Client: What surface does my binder cover on benzoylsuccinyl-CoA thiolase?
Target: MSAGAAQATVPVLDGWFTTAGAAPHLIGTRCSGCGTYYFPKLETFCRNPDCESSQFETVELSRTGKVWSFTNACYKPPEPYIAAEPFVPYTIAAVELEREKMVVLGQVVEGVGVESLKAGMEMELVLETIPDATLPEGKLTWKWKPVEGAGQ
Starting binder, 89 residues: GMRVLAIYKKDEDNVAIDYEIGGEKRTLVLPMDEEMKKMSPEKLAKKPFVMLFNFQNQLPAIAGGSKEMVEEIKKAEDEQWKGVKLEDR

Co-folded model of the target and the binder:
Amino acid sequence: MSAGAAQATVPVLDGWFTTAGAAPHLIGTRCSGCGTYYFPKLETFCRNPDCESSQFETVELSRTGKVWSFTNACYKPPEPYIAAEPFVPYTIAAVELEREKMVVLGQVVEGVGVESLKAGMEMELVLETIPDATLPEGKLTWKWKPVEGAGQ
Amino acid sequence: GMRVLAIYKKDEDNVAIDYEIGGEKRTLVLPMDEEMKKMSPEKLAKKPFVMLFNFQNQLPAIAGGSKEMVEEIKKAEDEQWKGVKLEDR
């Protein structure tokens, strides 16, 4: 086990995902008028052009989905976003949630590169610590992890 | 902020969204399913808005944007779309 390392408890973004309980969930909204799901929360007016609703329910999203797309190309964030120095490549998966019929982006857990990914692969939501400029223990963010049950 | 500049059918299988964020112009290309391929250009121009909302708010968060930046982009997106009402929502 890692000796003496503090574990992060503070999320990078308040209200985007749960941190308590046995398993994390992303927190989004569902339009009461047409049932469209959003992440992060949308609470003002529906973006579905066939819907005029401004009523939304906060919902916890499905914890698993299937890889829709992925990339190993790491762009520096566009200005005015902050890029890490030195810039470290990371893998992003776009994961489709079946119930919600939506695609959610996330980094893939460390140790899993694009060579290990393919479309249709099952992924589960996890939280991992990333470095933070103000907290030595870092902060929590969501990531996608391949489901270990496949092929076991 | 972010501004949508144009939405158009890029080819038989894809729609394109030209947009500007932080003074930089970009293009998002999305695949069309069979229902989208049959839509008029006007209806098609409205369909990607749900996906655009999700992507533009998620990308800064996963790319390491600060909390303040992520929240400001979310606020700006909301303000931009308040002006899109009766005509072309």

Consultant: Mainly through its second and third helices, it covers hydrophobic strand residues, including the target's Val103, Leu105 and Trp142, and a loop running through Phe39, Pro40 and Arg47. All structures and binding changes here are computed, with no measurement to confirm them. Each mutant is compared with the parent, the best design so far.

Client: How does binding shift, if at all, with F55N in the binder?

Consultant: It is predicted to shift sharply downward. In helix 2, Phe55 rests against the target's Val103 and Leu105. Small, polar asparagine probably cannot cover that greasy patch, though the mutant has no reliable pose to check.

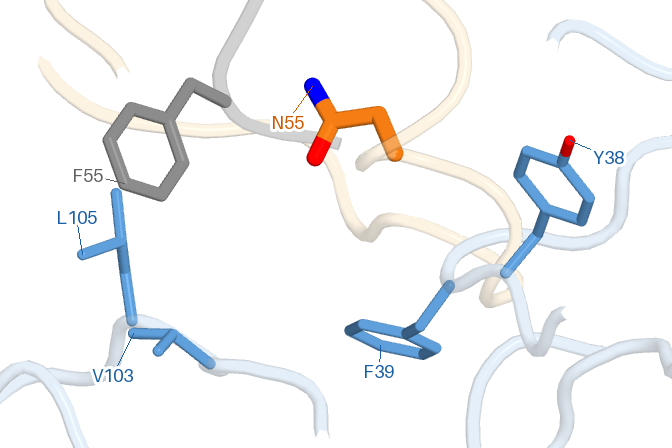
F55N overlaid on the parent's pose near Phe39, Val103 and Leu105, with the old side chain gray, the new orange and target residues blue. The close-ups each come from a single predicted structure, whose polar contacts are dashed; the discussion ignores those that don't recur across predictions.

Client: Will F49Q with Q58W let the binder engage more strongly?

Consultant: No, far less strongly, the prediction says. Phe49 only grazes the target's Arg47, but Gln58, also in helix 2, hydrogen-bonds to the backbone of its Phe39 and Leu105. Bulky tryptophan could hardly reproduce that bridge. Still, the mutant's placement is uncertain, and neither mutation is isolated.

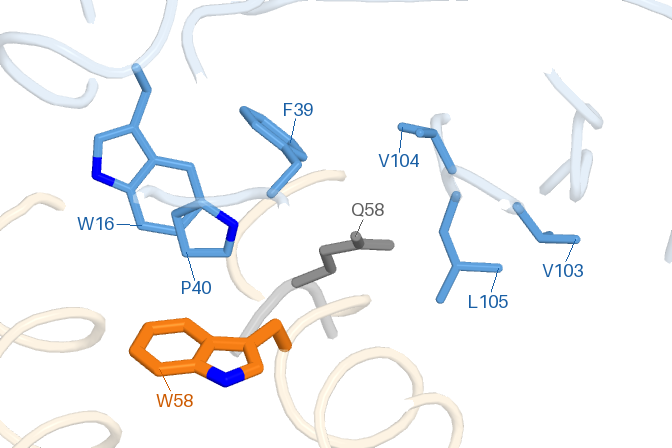
Q58W overlaid on the parent's pose near the target's Phe39, Val104 and Leu105.

Client: Which direction does binding move with E77Q?

Consultant: Downward, as modelled. Glu77 in helix 3 forms a salt bridge with the target's Arg47. Losing the charge is a plausible cause, but no dependable pose emerges.

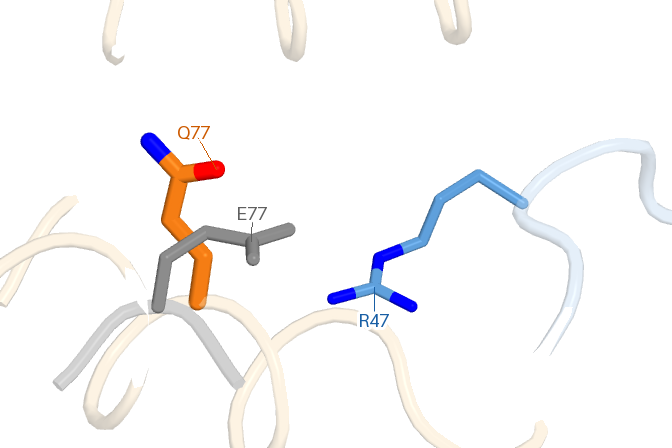
E77Q beside the target's Arg47.

Client: What happens if we go with A63G and K74R?

Consultant: Predicted binding improves greatly, and this becomes the parent. In helix 2, Ala63's contact with the target's Pro77 gives way to glycine skimming Tyr90. In helix 3, Arg74 keeps lysine's hydrogen bond to the target's Lys41 backbone and adds contact with Leu42, despite approaching the like-charged Arg47.

The pose also shifts: the binder's Lys43 gains a salt bridge to Asp50 and its Ala61 a backbone hydrogen bond to Thr141, while its Pro31 and Val50 lose some packing. Neither mutation can take sole credit.

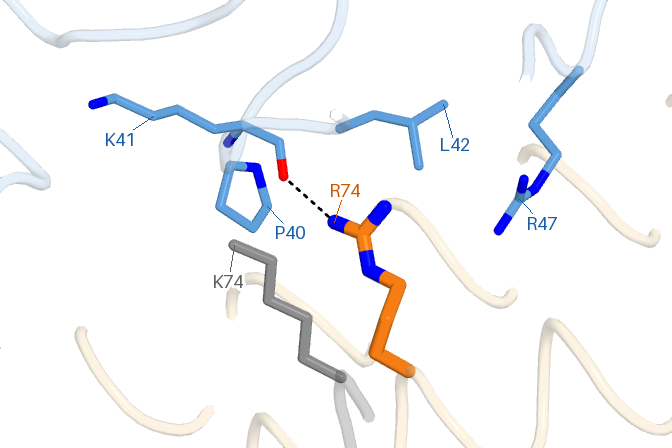
K74R among the target's Pro40, Lys41, Leu42 and Arg47.

Client: Say what P48A with G63A does to the interaction.

Consultant: It tightens the modelled interaction, so both carry forward. Position 48 in helix 2 has no lasting target contact either way. The restored Ala63 brushes the target's Ile82 and Ile130 as well as Tyr90. The binder's Pro31 regains Trp68, while its Arg74 leaves Leu42. Alanine suits helices better than proline or glycine, which may explain the gain. Apparently the earlier advance does not depend on keeping Gly63.

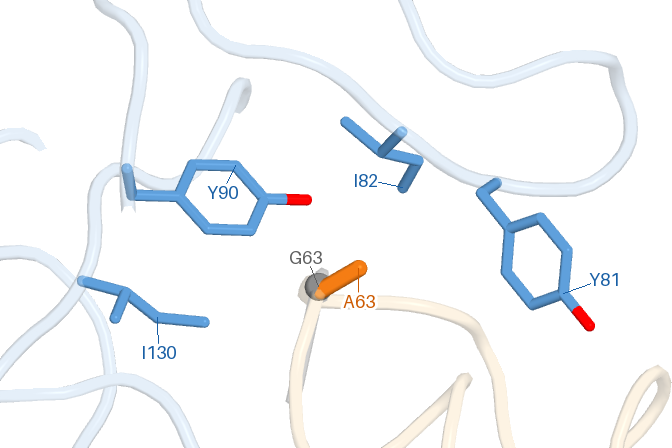
G63A near the target's Ile82, Tyr90 and Ile130.

Client: Does F55I with E77I do anything to binding?

Consultant: Yes, it is predicted to weaken it greatly. Ile55 keeps the target's Leu105 but loses Val103, and Ile77 trades the Arg47 salt bridge for a glancing touch. Hydrophobicity alone may not replace phenylalanine's reach, though either loss could contribute.

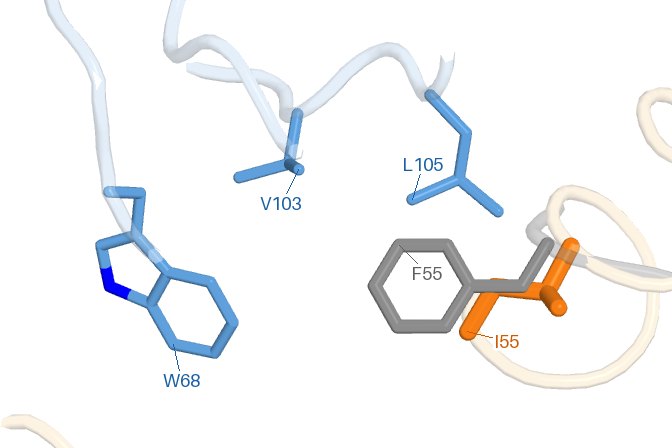
F55I near the target's Trp68, Val103 and Leu105.

Client: How does binding shift with K43N and F55R?

Consultant: Downward, by prediction. In helix 2, Asn43 retains the target's Pro49 but loses lysine's salt bridge to Asp50. Arg55 meets Leu105 but, like isoleucine, misses Val103. Both changes plausibly cost something.

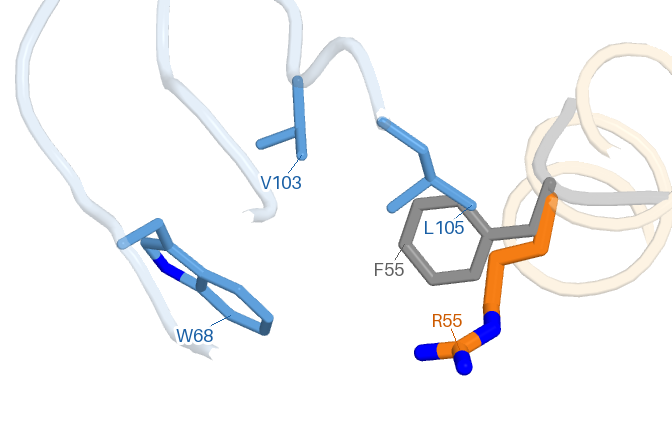
F55R near the target's Trp68, Val103 and Leu105.

Client: Will N57M give stronger engagement?

Consultant: Yes, stronger in the model, and it becomes the parent. Both side chains at this helix 2 position lie against the target's Pro40, but nonpolar methionine probably suits that ring better. Nearby packing grows too: the binder's Asn54 meets Pro40, Gln58 meets Val104, and Ile62 meets Ile92.

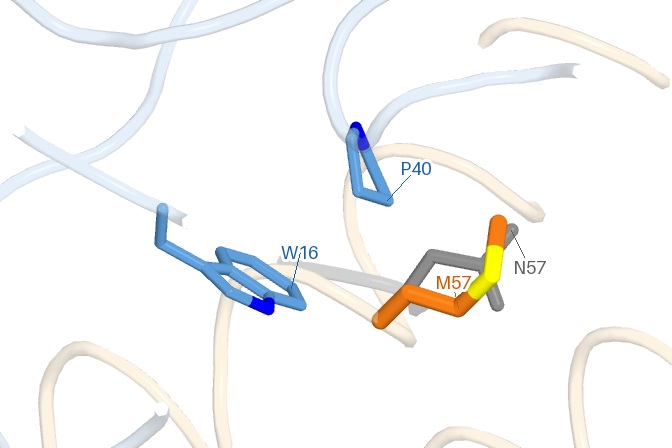
N57M beside the target's Trp16 and Pro40.

Client: Which way does binding move with R26H and P60R?

Consultant: Nowhere; the prediction stays flat and the parent stands. Neither position, in strand 3 and helix 2 respectively, holds the target before or after. The binder's Ile62 gains packing with Gln107, while its Ala61 loses the Thr141 hydrogen bond.

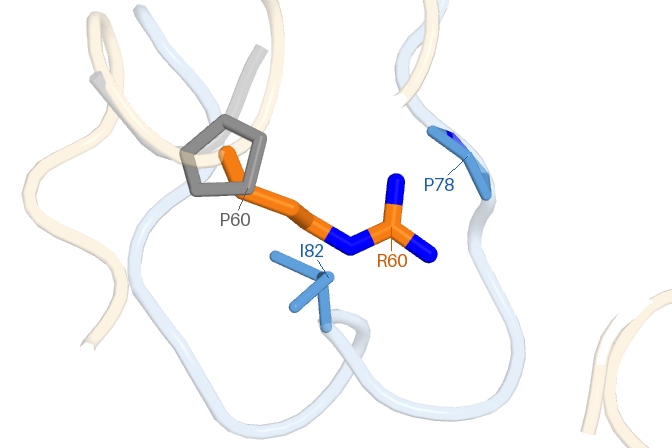
P60R near the target's Pro78 and Ile82.

Client: What happens with L30I and D78S?

Consultant: Predicted binding is roughly unchanged, so neither is kept. Ile30 in strand 3 sits more fully against the target's Trp68 than leucine, and the binder's Phe55 reaches it too. In helix 3, Ser78 replaces aspartate's salt bridge to Arg47 with a hydrogen bond, which may suffice.

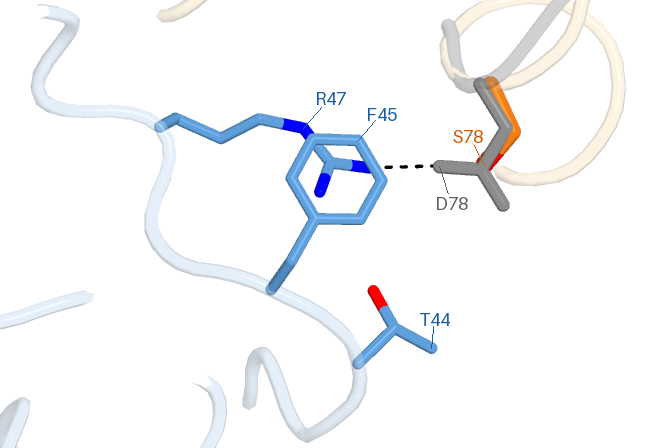
D78S near the target's Thr44, Phe45 and Arg47.

Client: Say what P60I with K67E does.

Consultant: Nothing notable; the computed interaction holds, and the parent stays. Ile60 gains contact with the target's Tyr81, as do the binder's Ile21 and Met69. Glu67 in helix 3 settles against Leu13, which lysine only grazes. Lost contacts with the target's Trp68, Thr141 and Leu42 may offset these gains.

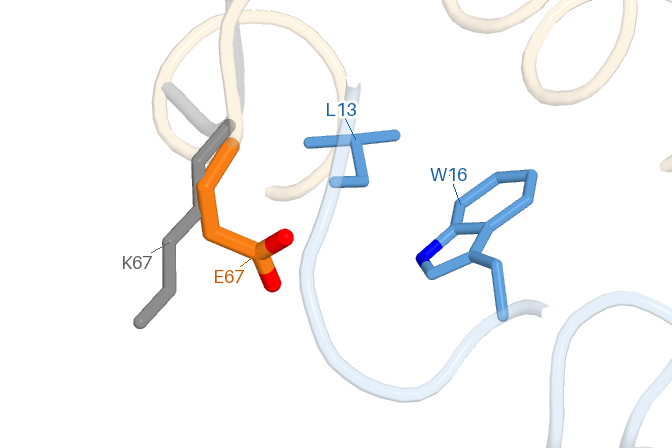
K67E beside the target's Leu13 and Trp16.

Client: Does L28G do anything at all?

Consultant: Not really; it is predicted to be neutral and is left out. Neither leucine nor glycine at this strand 3 position keeps contact with the target.

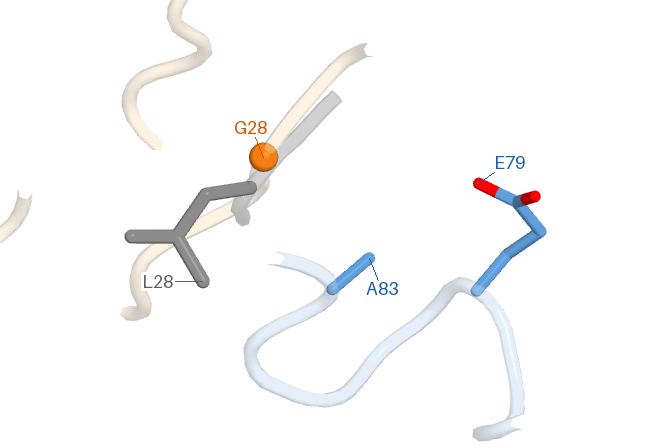
L28G with the target's Glu79 and Ala83.

Client: How does binding shift with K46R and D78S?

Consultant: It doesn't in the model, so the parent remains. Arg46 in helix 2 leans on the target's Pro49 just as lysine does. Ser78 again hydrogen-bonds to Arg47, further suggesting that a neutral polar group can serve there.

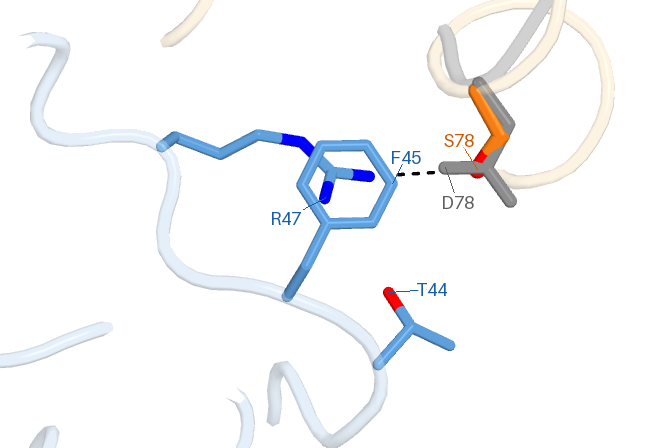
D78S with the target's Thr44, Phe45 and Arg47.

Client: Will K67Q make it engage more strongly?

Consultant: No, about as strongly by prediction, so it isn't adopted. Gln67 skims the target's Trp16 as well as Leu13, and the binder's Met69 picks up Tyr81. Charge seems to matter little at position 67.

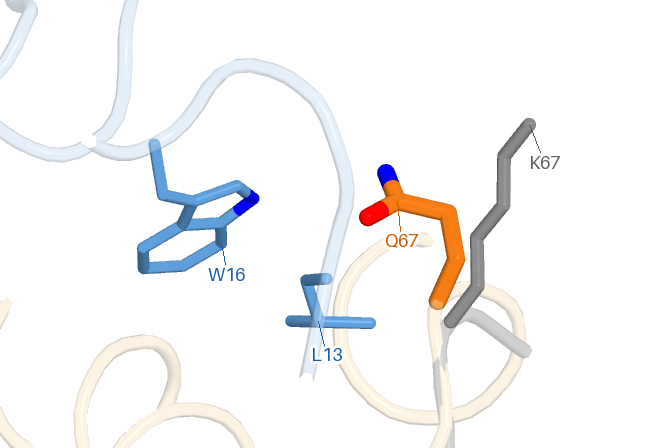
K67Q beside the target's Leu13 and Trp16.

Client: Which direction does binding move with L30P and E77Q?

Consultant: It stays level in the prediction, leaving the parent in place. Pro30 fits more closely against the target's Trp68, while Gln77 loses the Arg47 salt bridge. The binder's Arg74 loses its Pro40 hydrogen bond and Leu42 contact, but also moves clear of Arg47's like charge. E77Q alone hurts the starting design, so the newer parent or Pro30 may compensate; the contacts don't settle it.

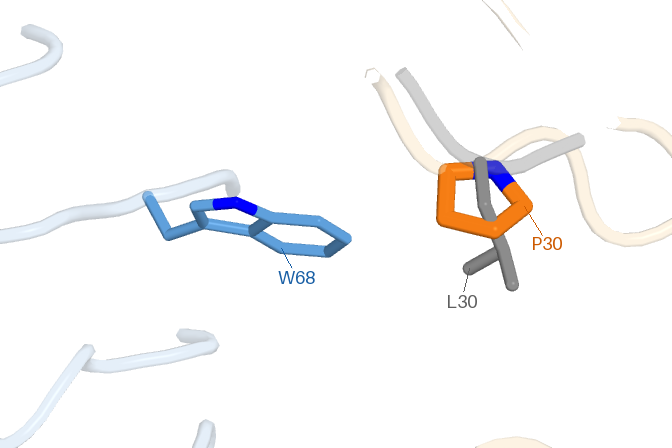
L30P beside the target's Trp68.

Client: What happens if we go with I21F?

Consultant: Little changes in predicted binding, and it is not retained. Phe21 in strand 2 reaches the target's Pro78, where isoleucine has no stable contact, and the binder's Pro60 and Met69 meet Tyr81. Extra contact at this edge seems to buy little.

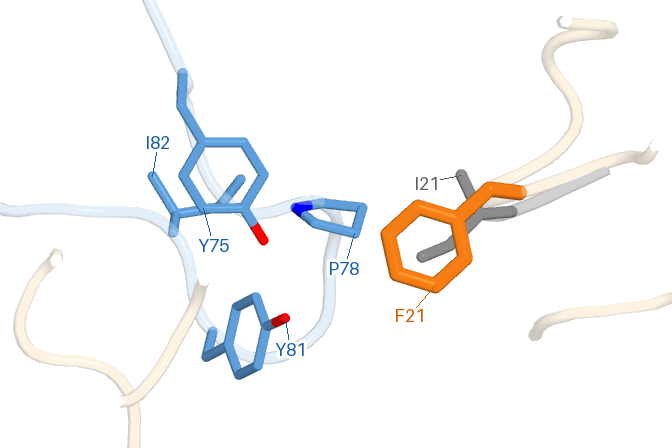
I21F near the target's Tyr75, Pro78, Tyr81 and Ile82.

Client: Which design comes out best overall?

Consultant: The one carrying P48A, N57M and K74R, with position 63 back at alanine. Its modelled interface is confident, and it is predicted to bind far better than the start.
Final binder: GMRVLAIYKKDEDNVAIDYEIGGEKRTLVLPMDEEMKKMSPEKLAKKAFVMLFNFQMQLPAIAGGSKEMVEEIRKAEDEQWKGVKLEDR

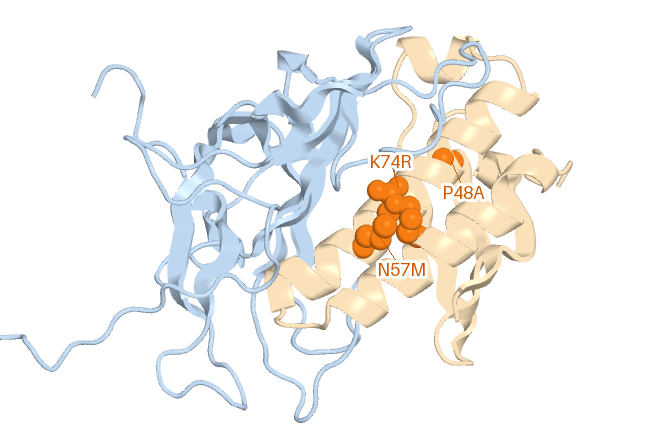
The final complex, with the target pale blue, the binder pale orange and side chains differing from the start as orange spheres.

Client: So what does this target want from a binder?

Consultant: The predictions favor a hydrophobic helix 2 with well-placed polar anchors: phenylalanine at 55 spanning the target's Val103 and Leu105, methionine at 57 against Pro40, and glutamine at 58 bonding to the Phe39 and Leu105 backbone. The binder's Leu59, Ala61 and Ile62, never varied, extend that surface across Leu105, Trp16 and Trp142. Alanine is favored at 48 and 63, tested together.

Along the target's loop, they favor lysine at 43 for Asp50, arginine at 74 for the Pro40 and Lys41 backbone, and glutamate at 77 for Arg47, though support for the first two comes from paired mutations. Arg47 also meets the binder's unvaried Trp81 and position 78, where aspartate or serine serves.

They argue against smaller or polar replacements for Phe55 and, less certainly, against bulk at 58 or removing the charge at 43 or 77. Extra packing against the target's Trp68, Pro78 or Tyr81 is not enough to ensure a predicted gain.